The target is a putative restriction endonuclease domain-containing protein from Cyanophyceae.

Target sequence: MTTTTDPKSSVNNLLLNVTNAKLTVTSEYFDQLCIDNPDLRLELTKDRELIVMAPTGGESGRRNLDLATDVNIWNRQTNLGEAFDSSTGYDFTAFGGGKLSPDVSWIEKSRLEGVEIVGFIPIVPDFVIELRSATDNLKSLQEKMLEYQRLGVRLGLLINPKNQQVEIYRLGAATEILESPDSIDCGEVMPGFVLSMSRIW

Starting minibinder: RRYVISSSTLEKLFERYSDIKMYFEGETLNIHMENEDGDKGTLILEPLEEPDKYTATYTNDESLPPIEIDVN

Structure prediction before any mutation:
């Protein structure tokens, strides 16, 4: 706290303190909003915008549950990591990102050693799924997927039932769009995992 | 539906209010705020037909100066 005693000639120190304090204050207030509003789904963009997610319908809820179930069945059979559902928050601020909540995510086991996951998860997941609900703006979700890719997520799926498409986001690759696929082979990141789309379409 | 609150609006609200409660009535987002002195503010976000667009209505107790709220 240097706001009242620092001369303006300390510009580099002041800029670092103001920038860090501003980010910390917004991040702390975001955390407090989550504590005070536990029934809401909140996100913070890398540009410090607060996103408040409206409730979704039962169809999206069922689809999210099916997706998370399939990932977690595979994970429990292989014991290769941990899967997380849509209530999970990630803190990407150490990586220049925001605080986001993928609908489904998975982290390889060795990357969780020594990592505190009681609160927001402070590392980048290996795999994410975002499911588009009927009221979600597609461009906004595509931007979110590109942000996951920039942060280092190895495989991201944007599942779009409205258009019957899956968009695949891989590190170092252009986005691939599949029309009405029967399944998605996630094996390059999640050995032996093939995500069936039969319960989603 | 997503409601996006800009960083400048977020900063203004957090500088003024210490207690912020949010709830939905249908698709309408209601935000009720209070400072340590009990002065209150209300921000109501109502969805528009365009995706991620909404109208915003902000009011606060007359004891507080007005704030301009950036909208989506």

Every structure and binding outcome here is a computer prediction, with nothing measured in a laboratory.

## Candidate 1

Problem: The binder's R1 makes a backbone hydrogen bond with target A54, while its M22 lies against target N37, L40, L42 and V52. What does R1→D/M22→V do?

Solution: It is predicted to diminish binding, and no reliable complex emerges. Valine may be too short for this largely hydrophobic patch, though the charge reversal could also matter. The starting sequence remains the working design.

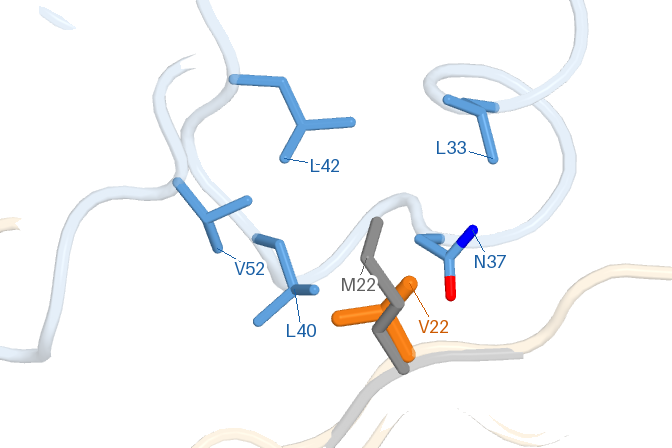
M22→V overlaid on the earlier pose near target L33, N37, L40, L42 and V52, with the old side chain gray, the new orange and target residues blue. The close-ups each come from a single predicted structure, whose polar contacts are dashed; some don't hold up in repeat predictions, and the text doesn't count them.

## Candidate 2

Problem: Neither helix residue E15 nor strand residue M33 of the binder touches the target consistently. How does E15→S/M33→L fare?

Solution: This is a poorer predicted binder, with an uncertain placement, and it is dropped. Contacts offer no explanation, though serine might weaken the binder's helix.

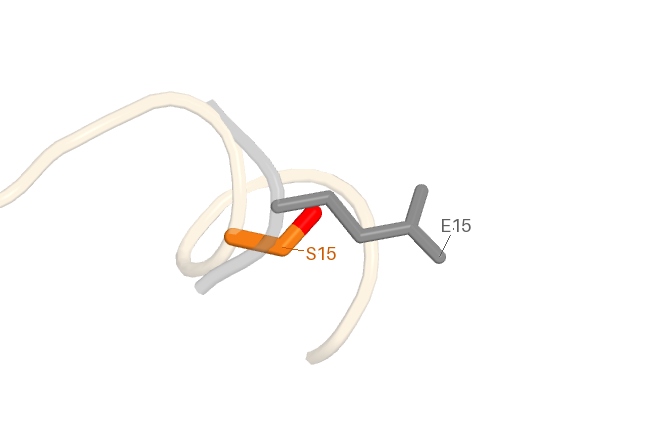
E15→S overlaid on the earlier pose, with no target residue close enough to draw.

## Candidate 3

Problem: Binder R2 rests on target I51 and M53 and hydrogen-bonds to S140. Binder F14 meets target Y29 and L33. What follows from R2→W/F14→W?

Solution: The predicted effect is negative, and the model cannot dock the candidate with confidence. Either tryptophan may be too bulky for its site. Neither is kept.

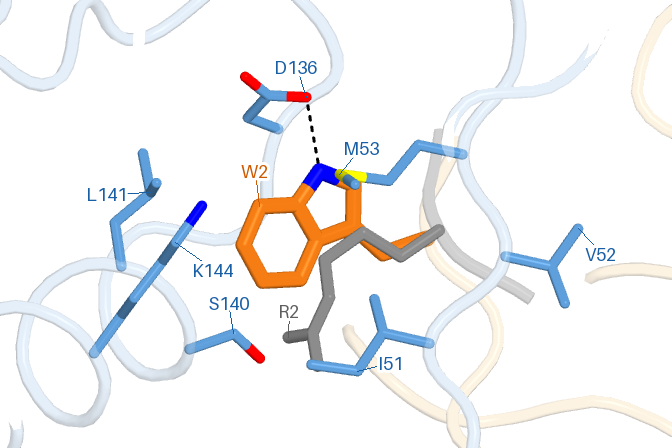
R2→W among target I51, M53, D136, S140, L141 and K144.

## Candidate 4

Problem: Y3, in the binder's first strand, shares a backbone hydrogen bond with target V52. What is the effect of Y3→F?

Solution: Predicted binding is essentially unchanged. F3 makes the same bond, which needs only main-chain atoms, so the hydroxyl appears dispensable. The working design keeps Y3.

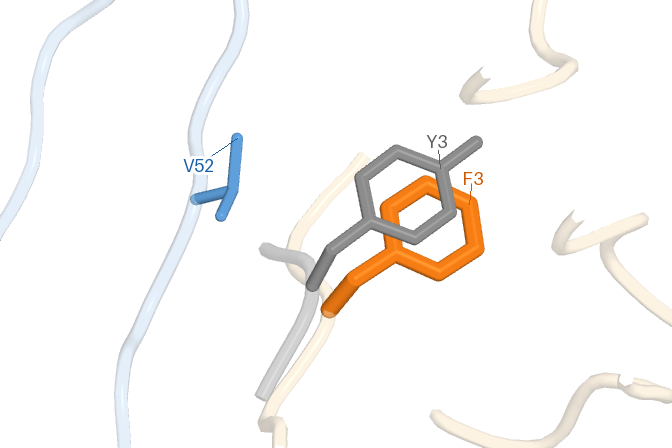
Y3→F beside target V52.

## Candidate 5

Problem: S7, in the binder's helix, sits against target R48, while binder M33 has no regular partner on the target. How does S7→R/M33→L compare?

Solution: It is far more likely to bind, by the model, and becomes the working design. R7 still meets target R48 and L33 stays off the interface, so contacts do not explain the gain. Arginine suits a helix better than serine, and leucine may alter the binder's own packing, but neither is tested alone.

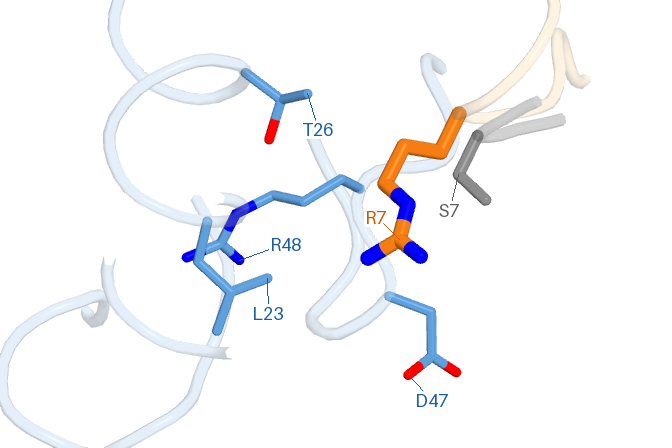
S7→R near target L23, T26, D47 and R48.

## Candidate 6

Problem: Binder R7 touches target R48, and F24, in the second strand, lies on target L40, V52, M53 and A54. Binder E34 makes no lasting contact, and P51 only grazes target N137. What about R7→A/F24→Y/E34→K/P51→T?

Solution: The set is predicted to boost binding, and all four mutations enter the working design. Y24 keeps the ring's contacts and adds a hydrogen bond to the backbone of target V52. A7 still touches target R48, which gains a salt bridge with binder E11. K34 and T51 lack stable contacts, and R1 loses its bond to target A54. The new polar links plausibly help, although no single mutation can be credited.

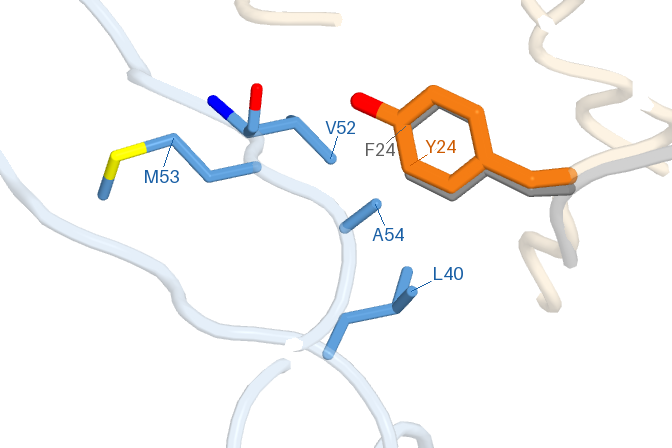
F24→Y against target L40, V52, M53 and A54.

## Candidate 7

Problem: Binder R2 engages target I51, M53 and S140, A7 meets R48, F14 meets Y29 and L33, and D52 hydrogen-bonds to N137. What does R2→Q/A7→F/F14→M/D52→Y do?

Solution: It is expected to hurt binding greatly and is set aside. The binder shifts: F7 also reaches target T26, and M14 trades target L33 for V25. The hydrogen bonds to target S140 and N137 disappear, as does the salt bridge from binder E11. The new hydrophobic contacts seemingly cannot offset these losses.

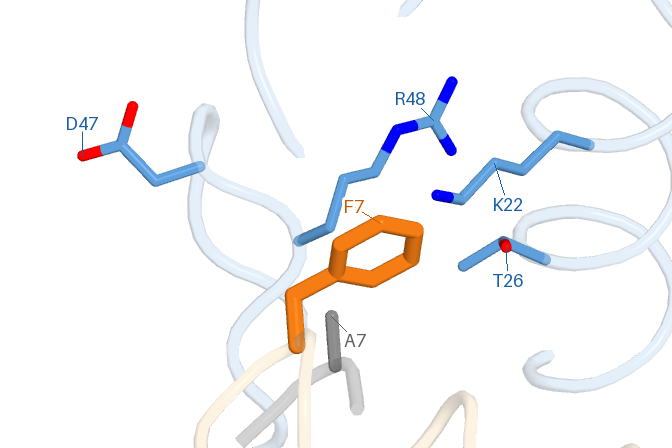
A7→F near target K22, T26, D47 and R48.

## Candidate 8

Problem: Binder Y24 covers target L40, V52, M53 and A54 and bonds to the V52 backbone. What happens with Y24→L?

Solution: Predicted binding falls sharply, leaving no trustworthy pose. Leucine is hydrophobic but lacks both the flat ring and the hydroxyl, which suggests that greasiness alone is insufficient here. Y24 stays.

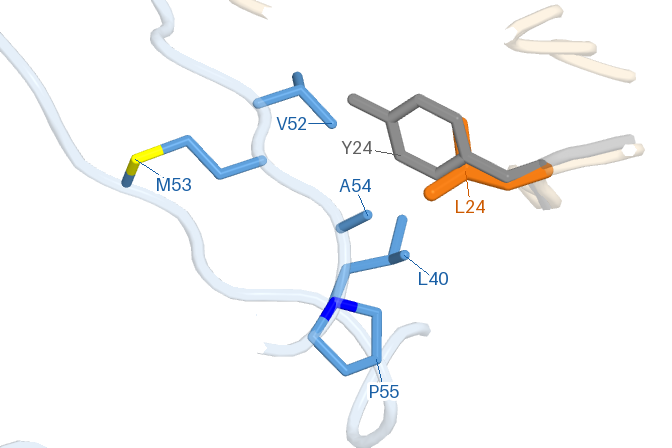
Y24→L overlaid on the earlier pose by target L40, V52, M53, A54 and P55.

## Candidate 9

Problem: Binder A7 touches target R48, Y24 bonds to target V52 from its hydrophobic patch, and K34 and E62 have no consistent target partners. How does A7→S/Y24→F/K34→I/E62→D fare?

Solution: This is a much poorer predicted binder and is not adopted. S7 and F24 keep the same neighbors, and I34 and D62 stay off the interface, but the hydrogen bond from position 24 is gone. That loss is a likely contributor, perhaps along with serine's weaker helix preference.

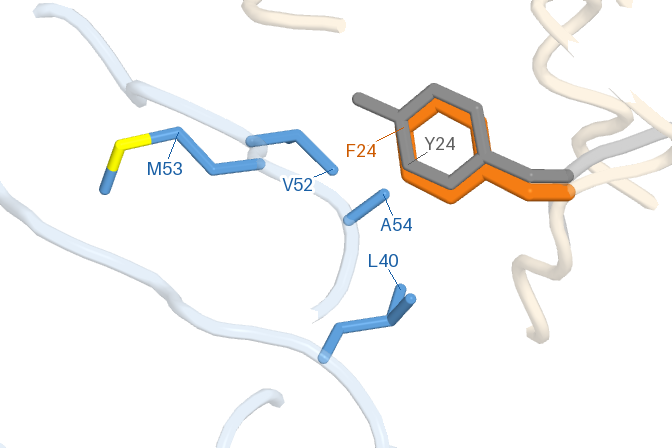
Y24→F against target L40, V52, M53 and A54.

## Candidate 10

Problem: R1, at the binder's tip, now only brushes target V52, M53 and A54. What does R1→L change?

Solution: The predicted effect is neutral, so R1 remains. L1 regains the backbone bond with target A54, while binder Y24 loses its packing against target V52. These may cancel, or the tip may matter little.

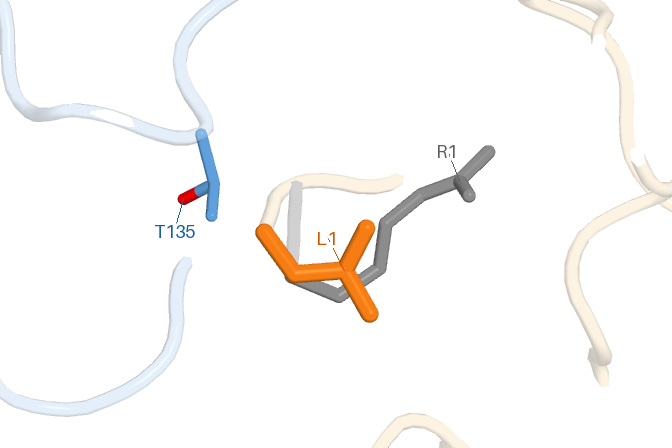
R1→L near target T135.

## Candidate 11

Problem: Binder A7 contacts target R48 and K21 contacts target D36, while M22 and Y24 cover the patch around target L40 and V52. What comes of A7→W/K21→H/M22→S/Y24→V?

Solution: The candidate is far less likely to bind, by the model, which finds no convincing placement. Shrinking both M22 and Y24 probably strips away central packing, though the other mutations may contribute. None carries forward.

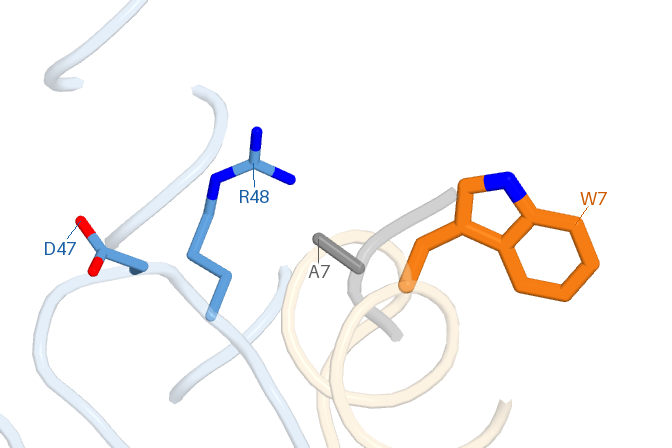
A7→W overlaid on the earlier pose near target D47 and R48.

## Candidate 12

Problem: Binder R2 lies on target I51 and M53 and bonds to S140, and binder V4 leans on target E49. What is the effect of R2→E/V4→A?

Solution: The pair is predicted to diminish binding severely and is discarded. E2 retains the packing but loses the hydrogen bond, as Q2 does in candidate 7. A4 merely skims target E49, L50 and I51. Arginine's reach and valine's bulk and strand preference may both matter.

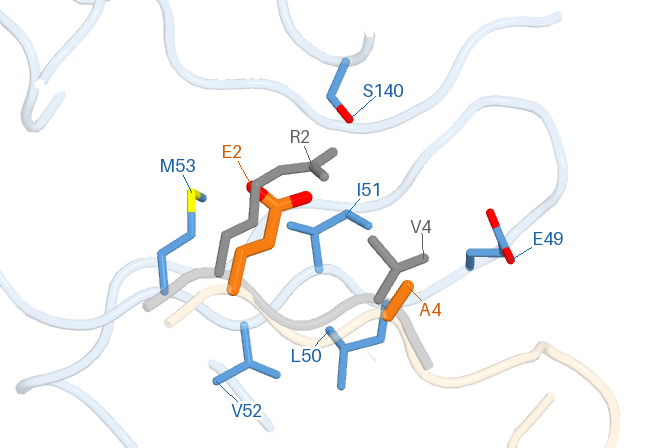
R2→E/V4→A along target E49 to M53, with S140 nearby.

## Candidate 13

Problem: E50 sits in a binder loop without persistent target contact. How does E50→D compare?

Solution: It is expected to help binding and joins the working design. D50 is likewise off the interface, so contacts leave the gain unexplained. The shorter side chain might suit the loop's shape.

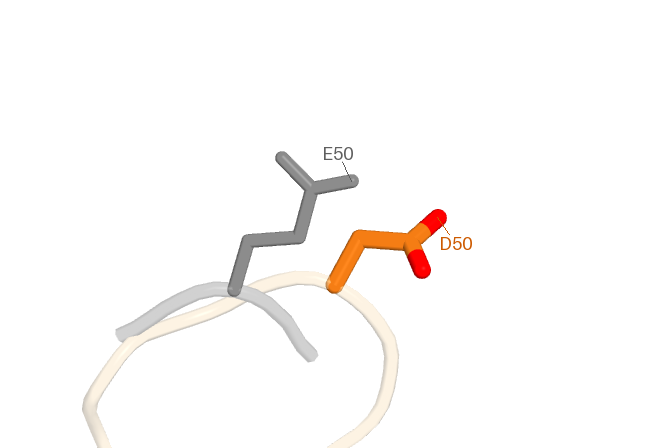
E50→D with the old binder overlaid on the new pose and no target residue close enough to draw.

## Candidate 14

Problem: Binder Y24 both covers the patch at target L40, V52, M53 and A54 and donates a hydrogen bond. What does Y24→H do?

Solution: The predicted effect is strongly negative, with no dependable docking, so Y24 is retained. Histidine is aromatic and can donate a hydrogen bond, but is probably too short and polar to do tyrosine's job.

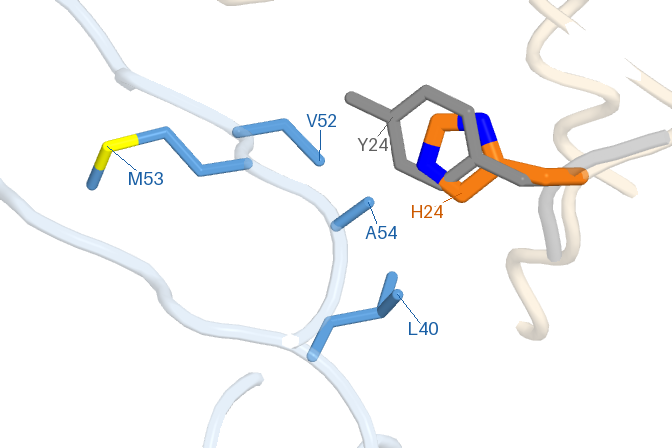
Y24→H overlaid on the earlier pose by target L40, V52, M53 and A54.

## Candidate 15

Problem: Binder A7 meets target R48, while I20 rests on target L33 and bonds through its backbone to N37. What follows from A7→M/I20→S?

Solution: This candidate is much less likely to bind, by the model, and its position is unresolved. Serine probably gives up hydrophobic contact with target L33. Methionine's part is unclear, since the long arginine is tolerated at position 7. Both mutations are dropped.

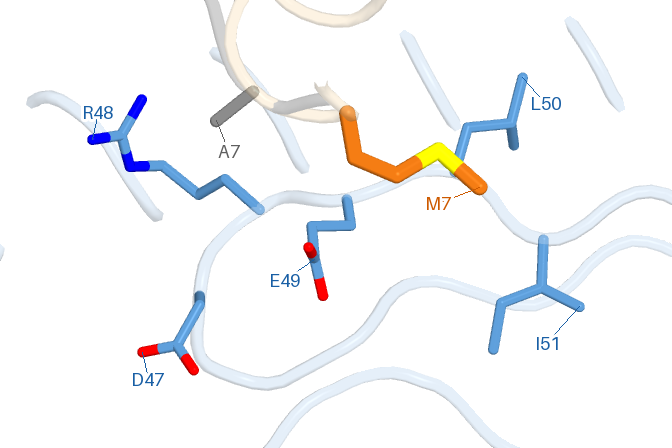
A7→M overlaid on the earlier pose near target D47 to I51.

## What the predictions favor

Candidate 13 is the best overall and a far better predicted binder than the start, with a confidently modelled interface. It carries S7→A/F24→Y/M33→L/E34→K/E50→D/P51→T.

Final sequence: RRYVISASTLEKLFERYSDIKMYYEGETLNIHLKNEDGDKGTLILEPLEDTDKYTATYTNDESLPPIEIDVN

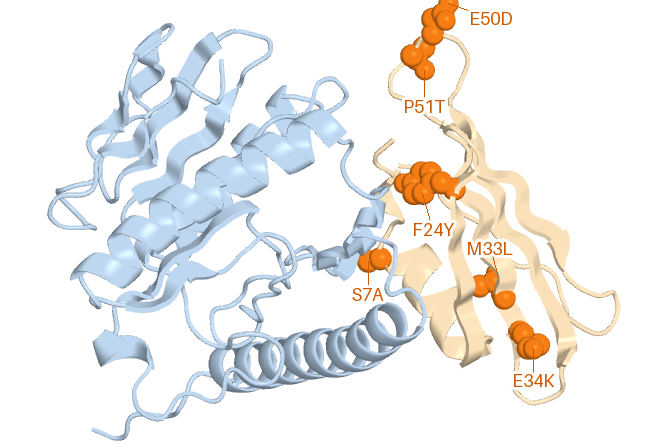
The final complex, with the target pale blue, the binder pale orange and side chains that differ from the start as orange spheres.

The predictions favor a binder strand whose positions 3 and 5 pair through the backbone with target V52 and L50. Hydrophobic side chains cover the adjoining surface: binder I5 and L10 on target L50, F14 on Y29 and L33, I20 on L33, M22 on L33, L40, L42 and V52, and L29 on V52. The clearest preference is tyrosine at binder position 24, where a large ring covers the patch and a hydroxyl can reach the target's V52 backbone.

At the edges, the favored design has arginine at position 2 for target S140, valine at 4 against E49, and alanine at 7 and glutamate at 11 for R48. Positions 1 and 3 each tolerate the substitution tested alone.

The predictions argue against leucine or histidine at 24. Less firmly, because these mutations come in groups, they discourage shrinking binder positions 4, 20 or 22, replacing R2 or F14, and placing bulky hydrophobic residues at 7.